# Notebook: a nanobody against a DUF192 domain-containing protein

The surface covered here belongs to a DUF192 domain-containing protein. It has two characters: a helical stretch rich in arginine, which carries positive charge, and neighboring loops that offer greasy and aromatic side chains. The binder is a nanobody, a single antibody domain that reaches its target mainly through three loops, CDR1 to CDR3. Nothing in these pages has been made or tested in a laboratory; structures and binding effects alike are computed predictions.

Target sequence: MAQWRNGNGMLTVSDAREGQGPRAPETPEAPAIPLRIAATYRTRSRGLLGQDGIDGALLITPCGSVHTFGMRFTIDVAYVDRKFNVIAVRTMKPGRLGLPRLRARHVIESEAGAMESWGLRPGTRVSIVQEETDRVR

Starting nanobody sequence: EVQLVESGGGLVQAGGSLRLFCAASGFTISDYLMAWLRQAPGKRREWVALIYDDDETEYADSVKDRFTISRDNAKNTVSLQMNSLKPEDTAIYFCARFDPYGPTLWGQGTQVTVSS

The two are predicted to dock like this:
Amino acid sequence: MAQWRNGNGMLTVSDAREGQGPRAPETPEAPAIPLRIAATYRTRSRGLLGQDGIDGALLITPCGSVHTFGMRFTIDVAYVDRKFNVIAVRTMKPGRLGLPRLRARHVIESEAGAMESWGLRPGTRVSIVQEETDRVR
Amino acid sequence: EVQLVESGGGLVQAGGSLRLFCAASGFTISDYLMAWLRQAPGKRREWVALIYDDDETEYADSVKDRFTISRDNAKNTVSLQMNSLKPEDTAIYFCARFDPYGPTLWGQGTQVTVSS
Repeated sequence: MAQWRNGNGMLTVSDAREGQGPRAPETPEAPAIPLRIAATYRTRSRGLLGQDGIDGALLITPCGSVHTFGMRFTIDVAYVDRKFNVIAVRTMKPGRLGLPRLRARHVIESEAGAMESWGLRPGTRVSIVQEETDRVR
Repeated sequence: EVQLVESGGGLVQAGGSLRLFCAASGFTISDYLMAWLRQAPGKRREWVALIYDDDETEYADSVKDRFTISRDNAKNTVSLQMNSLKPEDTAIYFCARFDPYGPTLWGQGTQVTVSS
């Protein structure tokens, strides 16, 4: 499977009823949420440490467990399976250890309350587009 | 086989000092986020100190400036120097290895009792 790299991207939250009906009415796409991507052990283990908040979300991948030790703000944590379906969402205060989730392959973190405003909940599907590295030969 | 074994706990009077050790086998301790946590009777397990793979450290507010986490790569150990101990520091202290994708590895714990 293609490996994620540290960097930036965009997150979109899809309706759990994606693809329902032959043609849905034209509606604006859900807003693209700014996304940071942590894909190395060093960045994955640090998460949002040392920060006072985040614009958008952080993707931690691969990841199945979360701690908030040393964090300065409360976060929402979404556990996501390999097909990008949201398995669970939890709000975590600083100084906590979350239980690992064996089906999770990715974790998405945000400021507390942000996932509710995005409609990101168990059963929704997310889409991620990572910014490509410019390589010219 | 991976293991963490804590040692160095005991009884100490308030104001005293104690040094805990965590010996790792089956993996290289400097490649991981390592932590000390503690659990007092009737309370949930709480974090005490972290040391990252690049030796950056973090401390819970309740122990900051009194406790120091460190790593000895030659002995494959993590230590916790505890100074100015208070009765509130009485707990079972656990060493842990965190892995964002895999399960957390725990030691069996070592008891620290601080008498007034």

Numbering is sequential along each chain, so it does not follow antibody schemes.

In the starting model, CDR2 faces the charged side. Binder Asp53, Asp54 and Glu56 form salt bridges with target Arg46, and Asp53 also reaches Arg42. Binder Tyr52 lies against target Ser45, Arg46 and Leu49. On the greasy side, binder Leu37, Trp47, Leu50 and Phe98 meet target Phe69. CDR3 fills the space between, with binder Pro100 against target Tyr41, Arg44 and Ser45, and its backbone paired with that of target Gly64 and Ser65.

Each mutant below is built on the best design so far and compared with it.

## 1. Gly102Tyr

The first swap is in CDR3. Binder Gly102 has no side chain to offer and only grazes target Ser65. Tyrosine brings a large aromatic ring.

The mutant ranks better and becomes the best design so far. The new Tyr102 makes no steady contact with the target. Nearby, binder Pro100 gains packing on target Cys63 but loses one backbone hydrogen bond to Ser65. These small changes do not explain the gain.

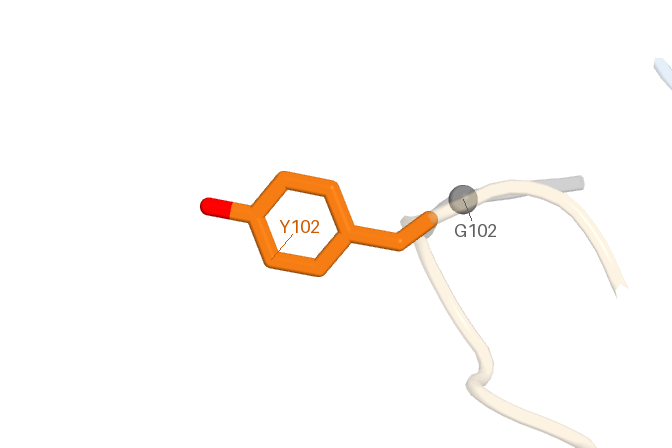
Close-up of Gly102Tyr, with the old side chain in gray and the new one in orange; no target residue (blue) is close enough to be drawn. Only one of the repeated predictions is pictured each time, with dashes for its possible hydrogen bonds; the text goes by what most predictions agree on, which may be fewer bonds.

## 2. Phe98Leu

Binder Phe98, also in CDR3, packs on target Phe69, while its backbone hydrogen-bonds to target Tyr41. The swap trades an aromatic ring for a smaller, still greasy side chain.

This ranks better again, so Leu98 joins Tyr102 in the best design so far. Leu98 keeps the packing on target Phe69 and adds His67, though the backbone bond to Tyr41 is missing from this model. Probably the patch needs a greasy side chain here, but not an aromatic one.

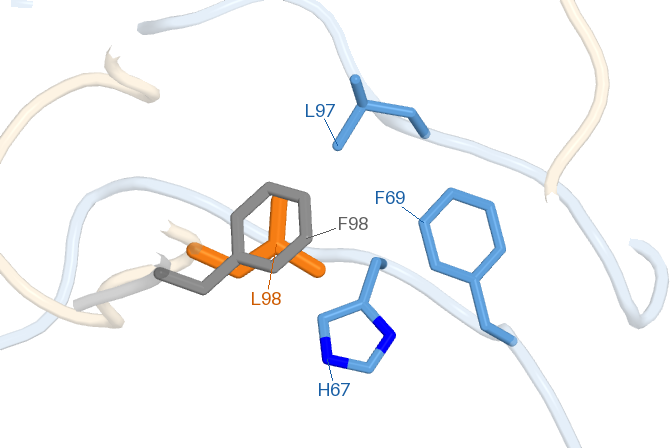
Close-up of Phe98Leu, with target His67, Phe69 and Leu97 drawn.

## 3. Pro100Ala

Binder Pro100 packs on target Tyr41, Arg44 and Cys63, and its backbone pairs with target Gly64 and Ser65. Alanine is smaller.

The mutant ranks worse, and Pro100 stays. The backbone pairing survives, as does the contact with Cys63, but packing on target Tyr41 and Arg44 is gone. The smaller side chain likely leaves that part of the surface underfilled.

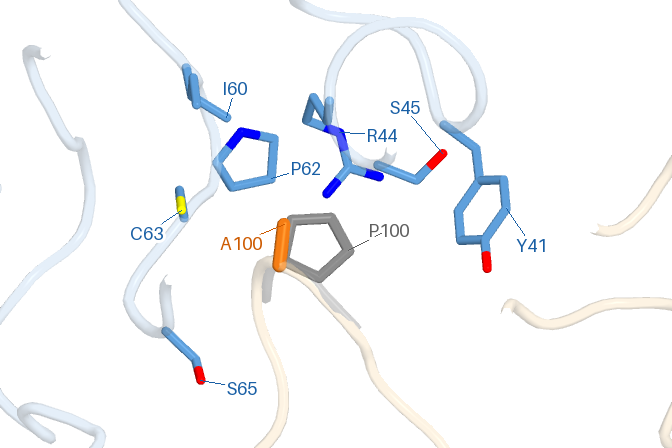
Close-up of Pro100Ala, with target Tyr41, Arg44, Ser45, Ile60, Pro62, Cys63 and Ser65 drawn.

## 4. Pro100Tyr

The same proline, with the same contacts, is now replaced by a much larger aromatic residue.

This one ranks far worse and is dropped. The model cannot place Tyr100 reliably, so its contacts cannot be read. Excess bulk in a spot that suits proline is a plausible cause.

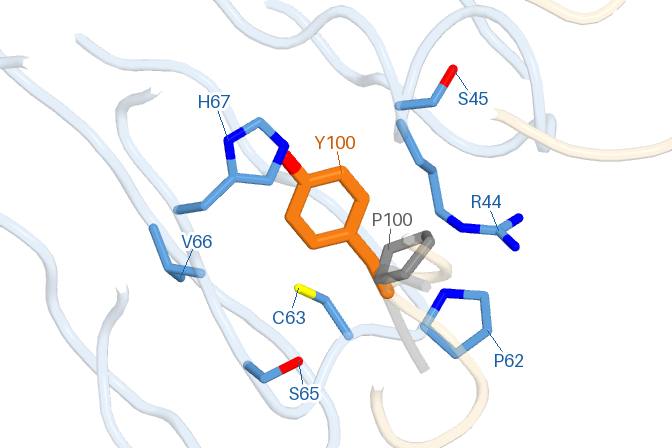
Close-up of Pro100Tyr, with target Arg44, Ser45, Pro62, Cys63, Ser65, Val66 and His67 drawn.

## 5. Tyr52Arg

Binder Tyr52, in CDR2, rests on target Ser45, Arg46 and Leu49. Arginine is long too, but carries a positive charge.

The swap ranks worse, and Tyr52 is kept. Arg52 does gain a side-chain hydrogen bond to the backbone of target Ser45, yet it sits close to target Arg46, a like charge. Binder Asp53 and Asp54 both lose their salt bridges with Arg46, and binder Leu33 loses its packing on His67. Repulsion between the two arginines probably contributes.

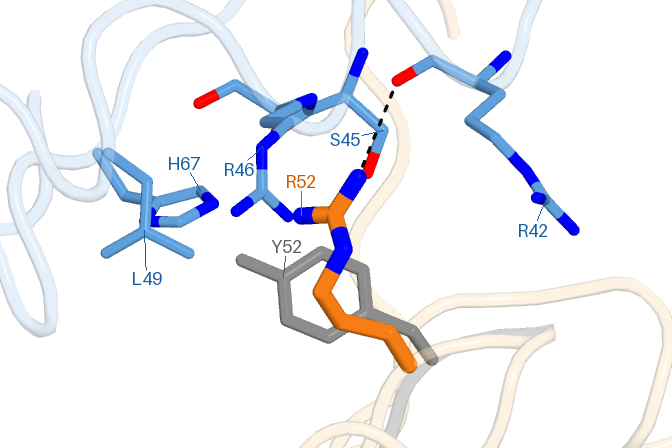
Close-up of Tyr52Arg, with target Arg42, Ser45, Arg46, Leu49 and His67 drawn.

## 6. Pro100Glu

Back at binder Pro100, between target Tyr41, Arg44 and Cys63, the swap brings in a negative charge. On paper, target Arg44 could be a partner for it.

The result ranks far worse, and proline remains. No dependable placement emerges for Glu100, so there is no sign that the hoped-for pairing forms. Glutamate is also bulkier and more polar than proline, which may suit this packed spot poorly.

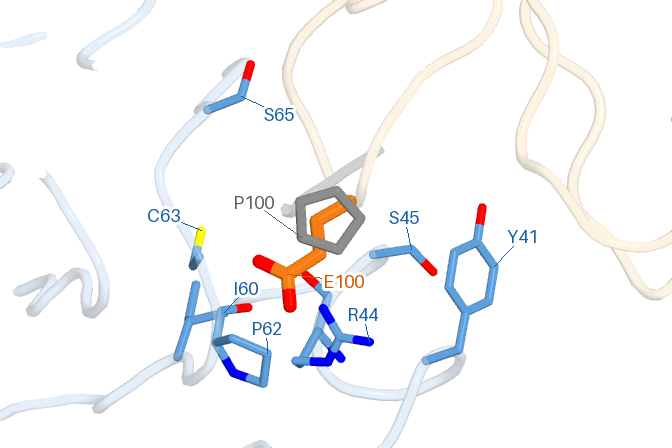
Close-up of Pro100Glu, laid onto the earlier design's pose, with target Tyr41, Arg44, Ser45, Ile60, Pro62, Cys63 and Ser65 drawn.

## 7. Asp31Tyr

Binder Asp31 is in CDR1, at the edge of the interface, with only a glancing touch on target Tyr41. The swap replaces a small acid with a large aromatic residue.

The mutant ranks about level with the best design so far, which is left unchanged. Tyr31 touches target Tyr41 just as lightly. A side chain with so little contact probably has little influence either way.

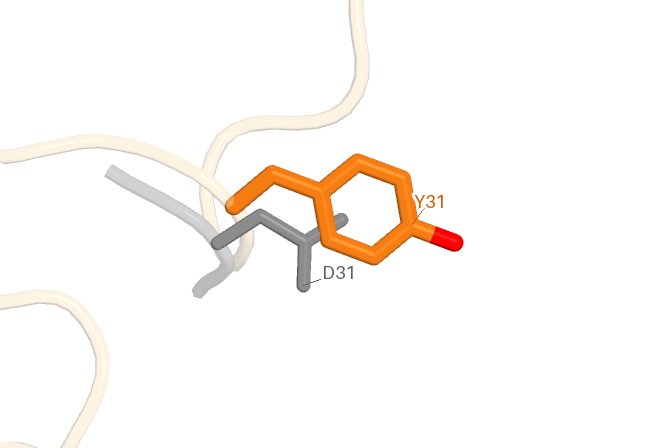
Close-up of Asp31Tyr; no target residue is close enough to be drawn.

## 8. Pro103Trp

Binder Pro103, near the end of CDR3, has no steady contact with the target. Tryptophan offers far more surface.

It ranks far worse, and Pro103 stays in place. This happens even though Trp103 packs on target Pro100 and Leu102. The added contacts evidently do not pay for the change; the bulk may be hard to accommodate.

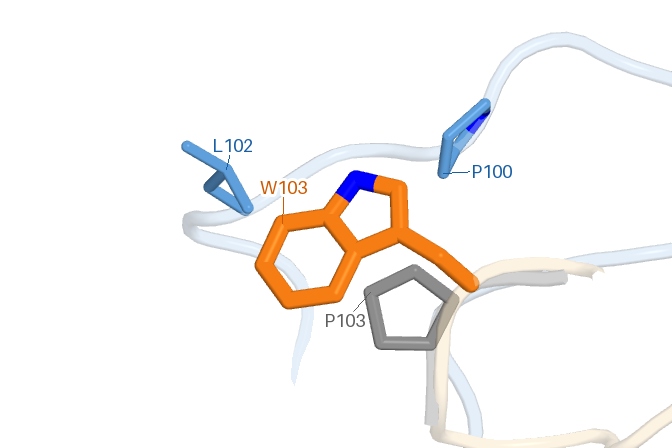
Close-up of Pro103Trp, with target Pro100 and Leu102 drawn.

## 9. Asp99Asn

Binder Asp99, in CDR3, just brushes target Tyr41 and Ser65. Asparagine is nearly the same size but has no charge.

Despite the modest edit, the mutant ranks far worse, and Asp99 is retained. Asn99 has no reliable position in the model. With size almost unchanged, the lost negative charge is a reasonable suspect, though the contacts do not show what it was doing.

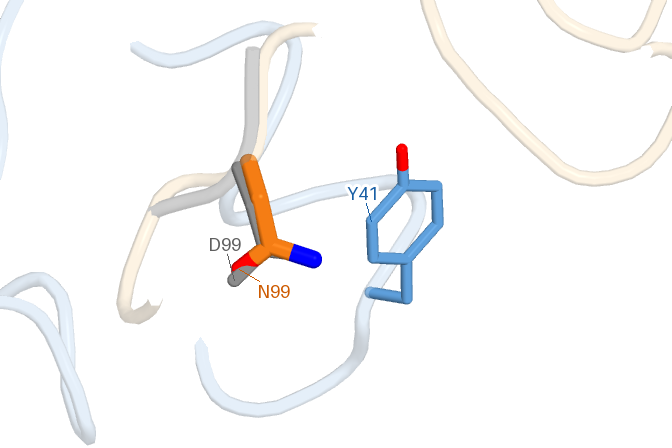
Close-up of Asp99Asn, with target Tyr41 drawn.

## 10. Asp99Gly

The next swap at binder Asp99, with its same light touches on target Tyr41 and Ser65, removes the side chain altogether.

Again the mutant ranks far worse, and the aspartate stays. Gly99 is not confidently placed either. Loss of charge fits this result too, but glycine also makes the backbone more flexible, so the two effects cannot be separated here.

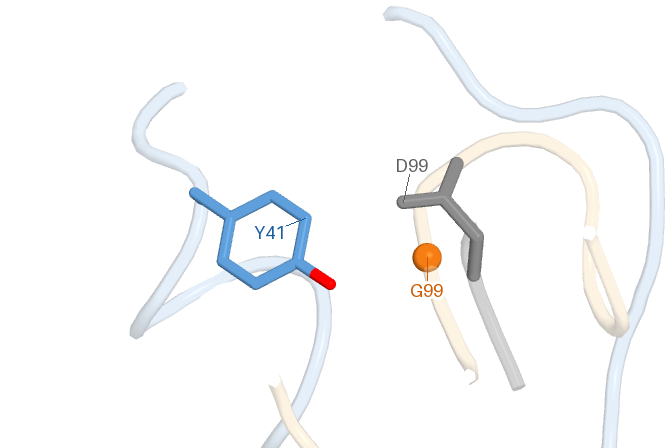
Close-up of Asp99Gly, with target Tyr41 drawn.

## 11. Tyr101Arg

Binder Tyr101, in the middle of CDR3, packs on target Pro62. The swap exchanges its ring for a long, positively charged chain.

The mutant ranks better, and Arg101 is carried forward with Tyr102 and Leu98. Arg101 still packs on target Pro62, and binder Pro103 now packs on target Pro100. The arginine's long chain can evidently replace the ring's contact, but the contacts give no clear reason for an improvement.

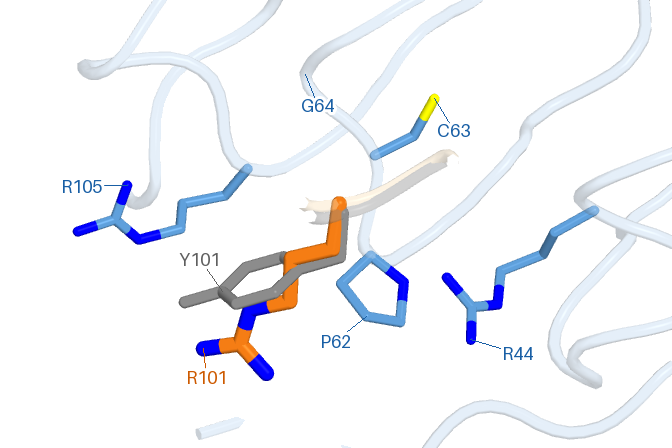
Close-up of Tyr101Arg, with target Arg44, Pro62, Cys63, Gly64 and Arg105 drawn.

## 12. Glu58Phe

Binder Glu58, at the end of CDR2, packs on target Leu49. Phenylalanine is greasier and might seem a better match for a leucine.

It ranks far worse, and Glu58 is kept. Phe58 holds on to target Leu49 and adds Gly70, but the whole binder shifts. CDR3 picks up contacts with target Arg44 and Ser45, while binder Leu33 loses His67 and binder Leu37 loses Phe69. The local gain probably costs greasy packing elsewhere.

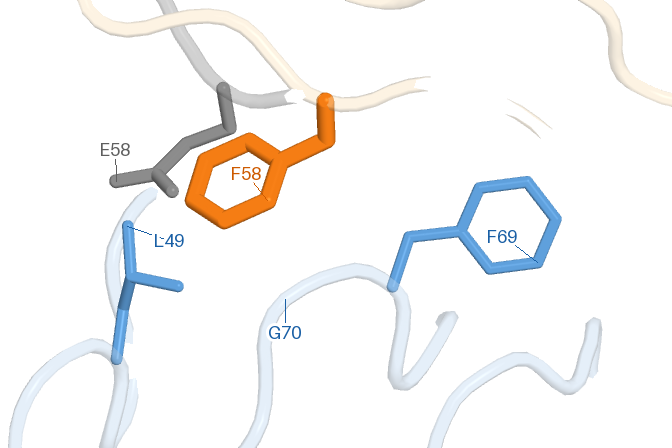
Close-up of Glu58Phe, with target Leu49, Phe69 and Gly70 drawn.

## 13. Leu33Ala

Binder Leu33, in CDR1, packs on target His67, and its backbone hydrogen-bonds to target Tyr41. Alanine trims the side chain.

This ranks worse, so leucine stays. The backbone bond persists, but Ala33 no longer reaches His67. The pose shifts as well: binder Trp47 trades target Gly70 and Gly95 for His67 and Leu97, and binder Leu37 leaves Phe69. Lost greasy surface is the likely cause.

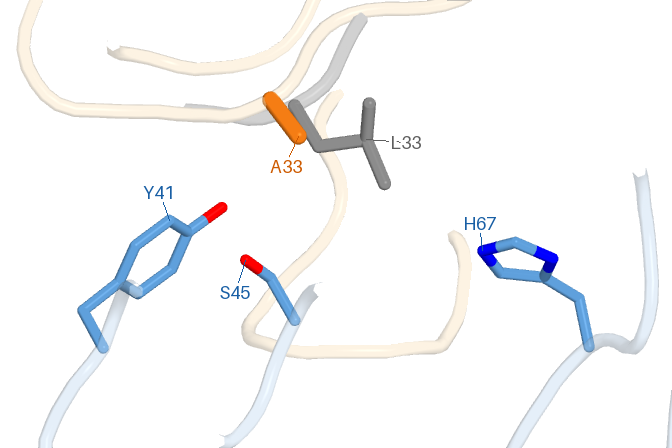
Close-up of Leu33Ala, with target Tyr41, Ser45 and His67 drawn.

## 14. Asp99Met

Binder Asp99, still only grazing target Tyr41 and Ser65, is now exchanged for a larger, greasy, uncharged residue.

The mutant ranks far worse, and Asp99 remains. Met99 grazes Ser65 alone. Elsewhere, binder Asp54 gains a salt bridge with target Arg42, and binder Arg101 packs on target Arg105, yet neither rescues the design. Asparagine, glycine and methionine all lack the negative charge, so its loss is the simplest shared explanation.

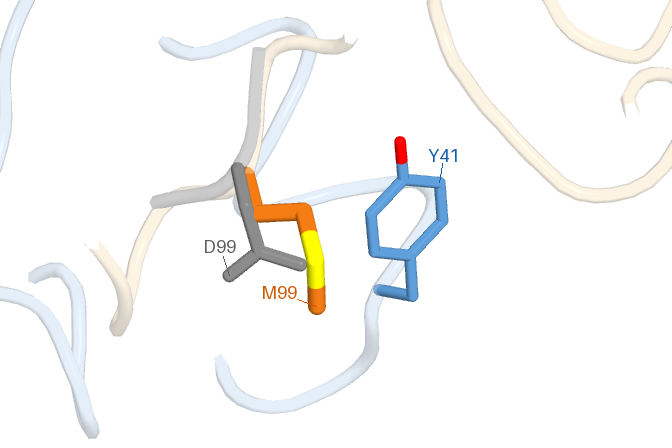
Close-up of Asp99Met, with target Tyr41 drawn.

## 15. Asp55Gly

Binder Asp55 belongs to the acidic run in CDR2, but unlike its neighbors it has no steady contact with the target. Glycine removes its charge and side chain.

The ranking hardly moves, and the best design so far stands. Gly55 touches nothing steadily either. Next to it, the salt bridge to target Arg42 passes from binder Asp53 to Asp54, an exchange that leaves the charge pairing much as it was.

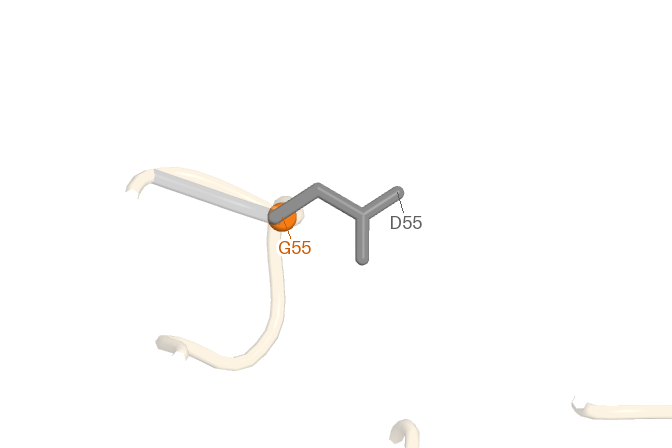
Close-up of Asp55Gly; no target residue is close enough to be drawn.

## 16. Tyr102Phe

The tyrosine brought in at binder position 102 lightly touches target Ser65. Phenylalanine keeps the ring and drops the hydroxyl group.

The two designs rank about the same, and Tyr102 is kept. Phe102 makes the same light touch, and the bridge to target Arg42 again moves from binder Asp53 to Asp54. The hydroxyl therefore seems to matter little.

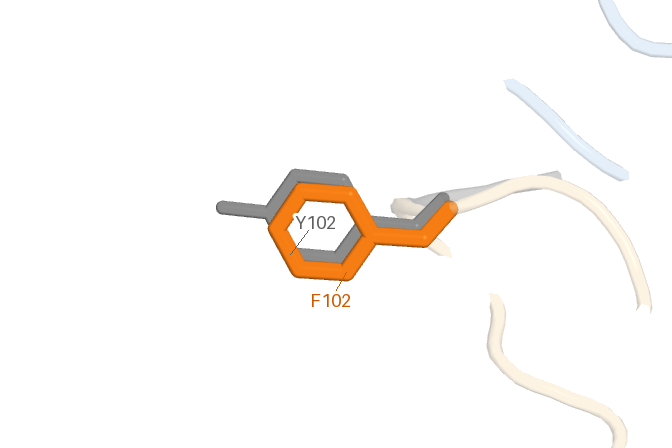
Close-up of Tyr102Phe; no target residue is close enough to be drawn.

## 17. Tyr32Trp

Binder Tyr32, in CDR1, packs on target Tyr41. Tryptophan is a larger aromatic residue.

The mutant ranks far worse, and Tyr32 stays. Trp32 still packs on Tyr41, but binder Asp53 loses its own packing there. The extra size may disturb the neighborhood, although one lost contact hardly accounts for so large a drop.

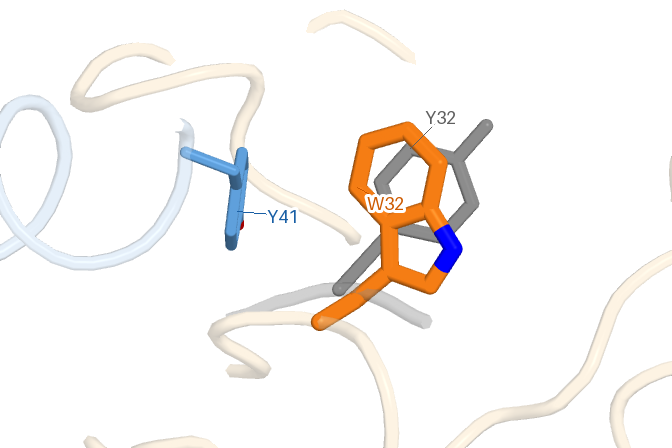
Close-up of Tyr32Trp, with target Tyr41 drawn.

## The final design

The best design overall is Gly102Tyr + Phe98Leu + Tyr101Arg, predicted to rank far better than the starting nanobody. In its confidently modelled interface, the Leu98 backbone bond to target Tyr41 is present again, alongside packing on His67 and Phe69.

Final nanobody sequence: EVQLVESGGGLVQAGGSLRLFCAASGFTISDYLMAWLRQAPGKRREWVALIYDDDETEYADSVKDRFTISRDNAKNTVSLQMNSLKPEDTAIYFCARLDPRYPTLWGQGTQVTVSS

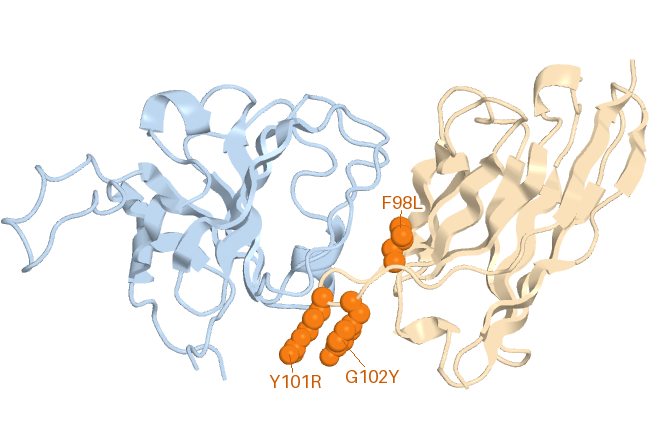
The whole final complex, with the target in pale blue, the binder in pale orange, and the side chains that differ from the start as orange spheres.

## What this target wants from a binder

The predictions favor a binder that matches both characters of the surface. Against target Arg42 and Arg46, acids at binder positions 53, 54 and 56 supply salt bridges, though none of the three was varied. Position 52 favors tyrosine over arginine, which adds positive charge where the target already has plenty.

Toward target His67 and Phe69, greasy side chains are favored: leucine at 98 rather than phenylalanine, and leucine at 33 rather than alanine. Position 100 favors proline over everything tried, whether smaller, larger or charged. At 32, tyrosine is preferred to tryptophan, and at 58, glutamate to phenylalanine.

Some preferences are clearer than their causes. Aspartate at 99 outranks three uncharged replacements despite its faint contact. Arginine at 101 outranks tyrosine, and an aromatic residue at 102 outranks glycine, with or without a hydroxyl. Positions 31 and 55 tolerated the one change tried at each.

What to avoid, on these predictions, is bulk added for its own sake. Tryptophan at 103 and phenylalanine at 58 both gained contacts and still ranked far worse. A new contact is worth having only if the rest of the interface can keep its place.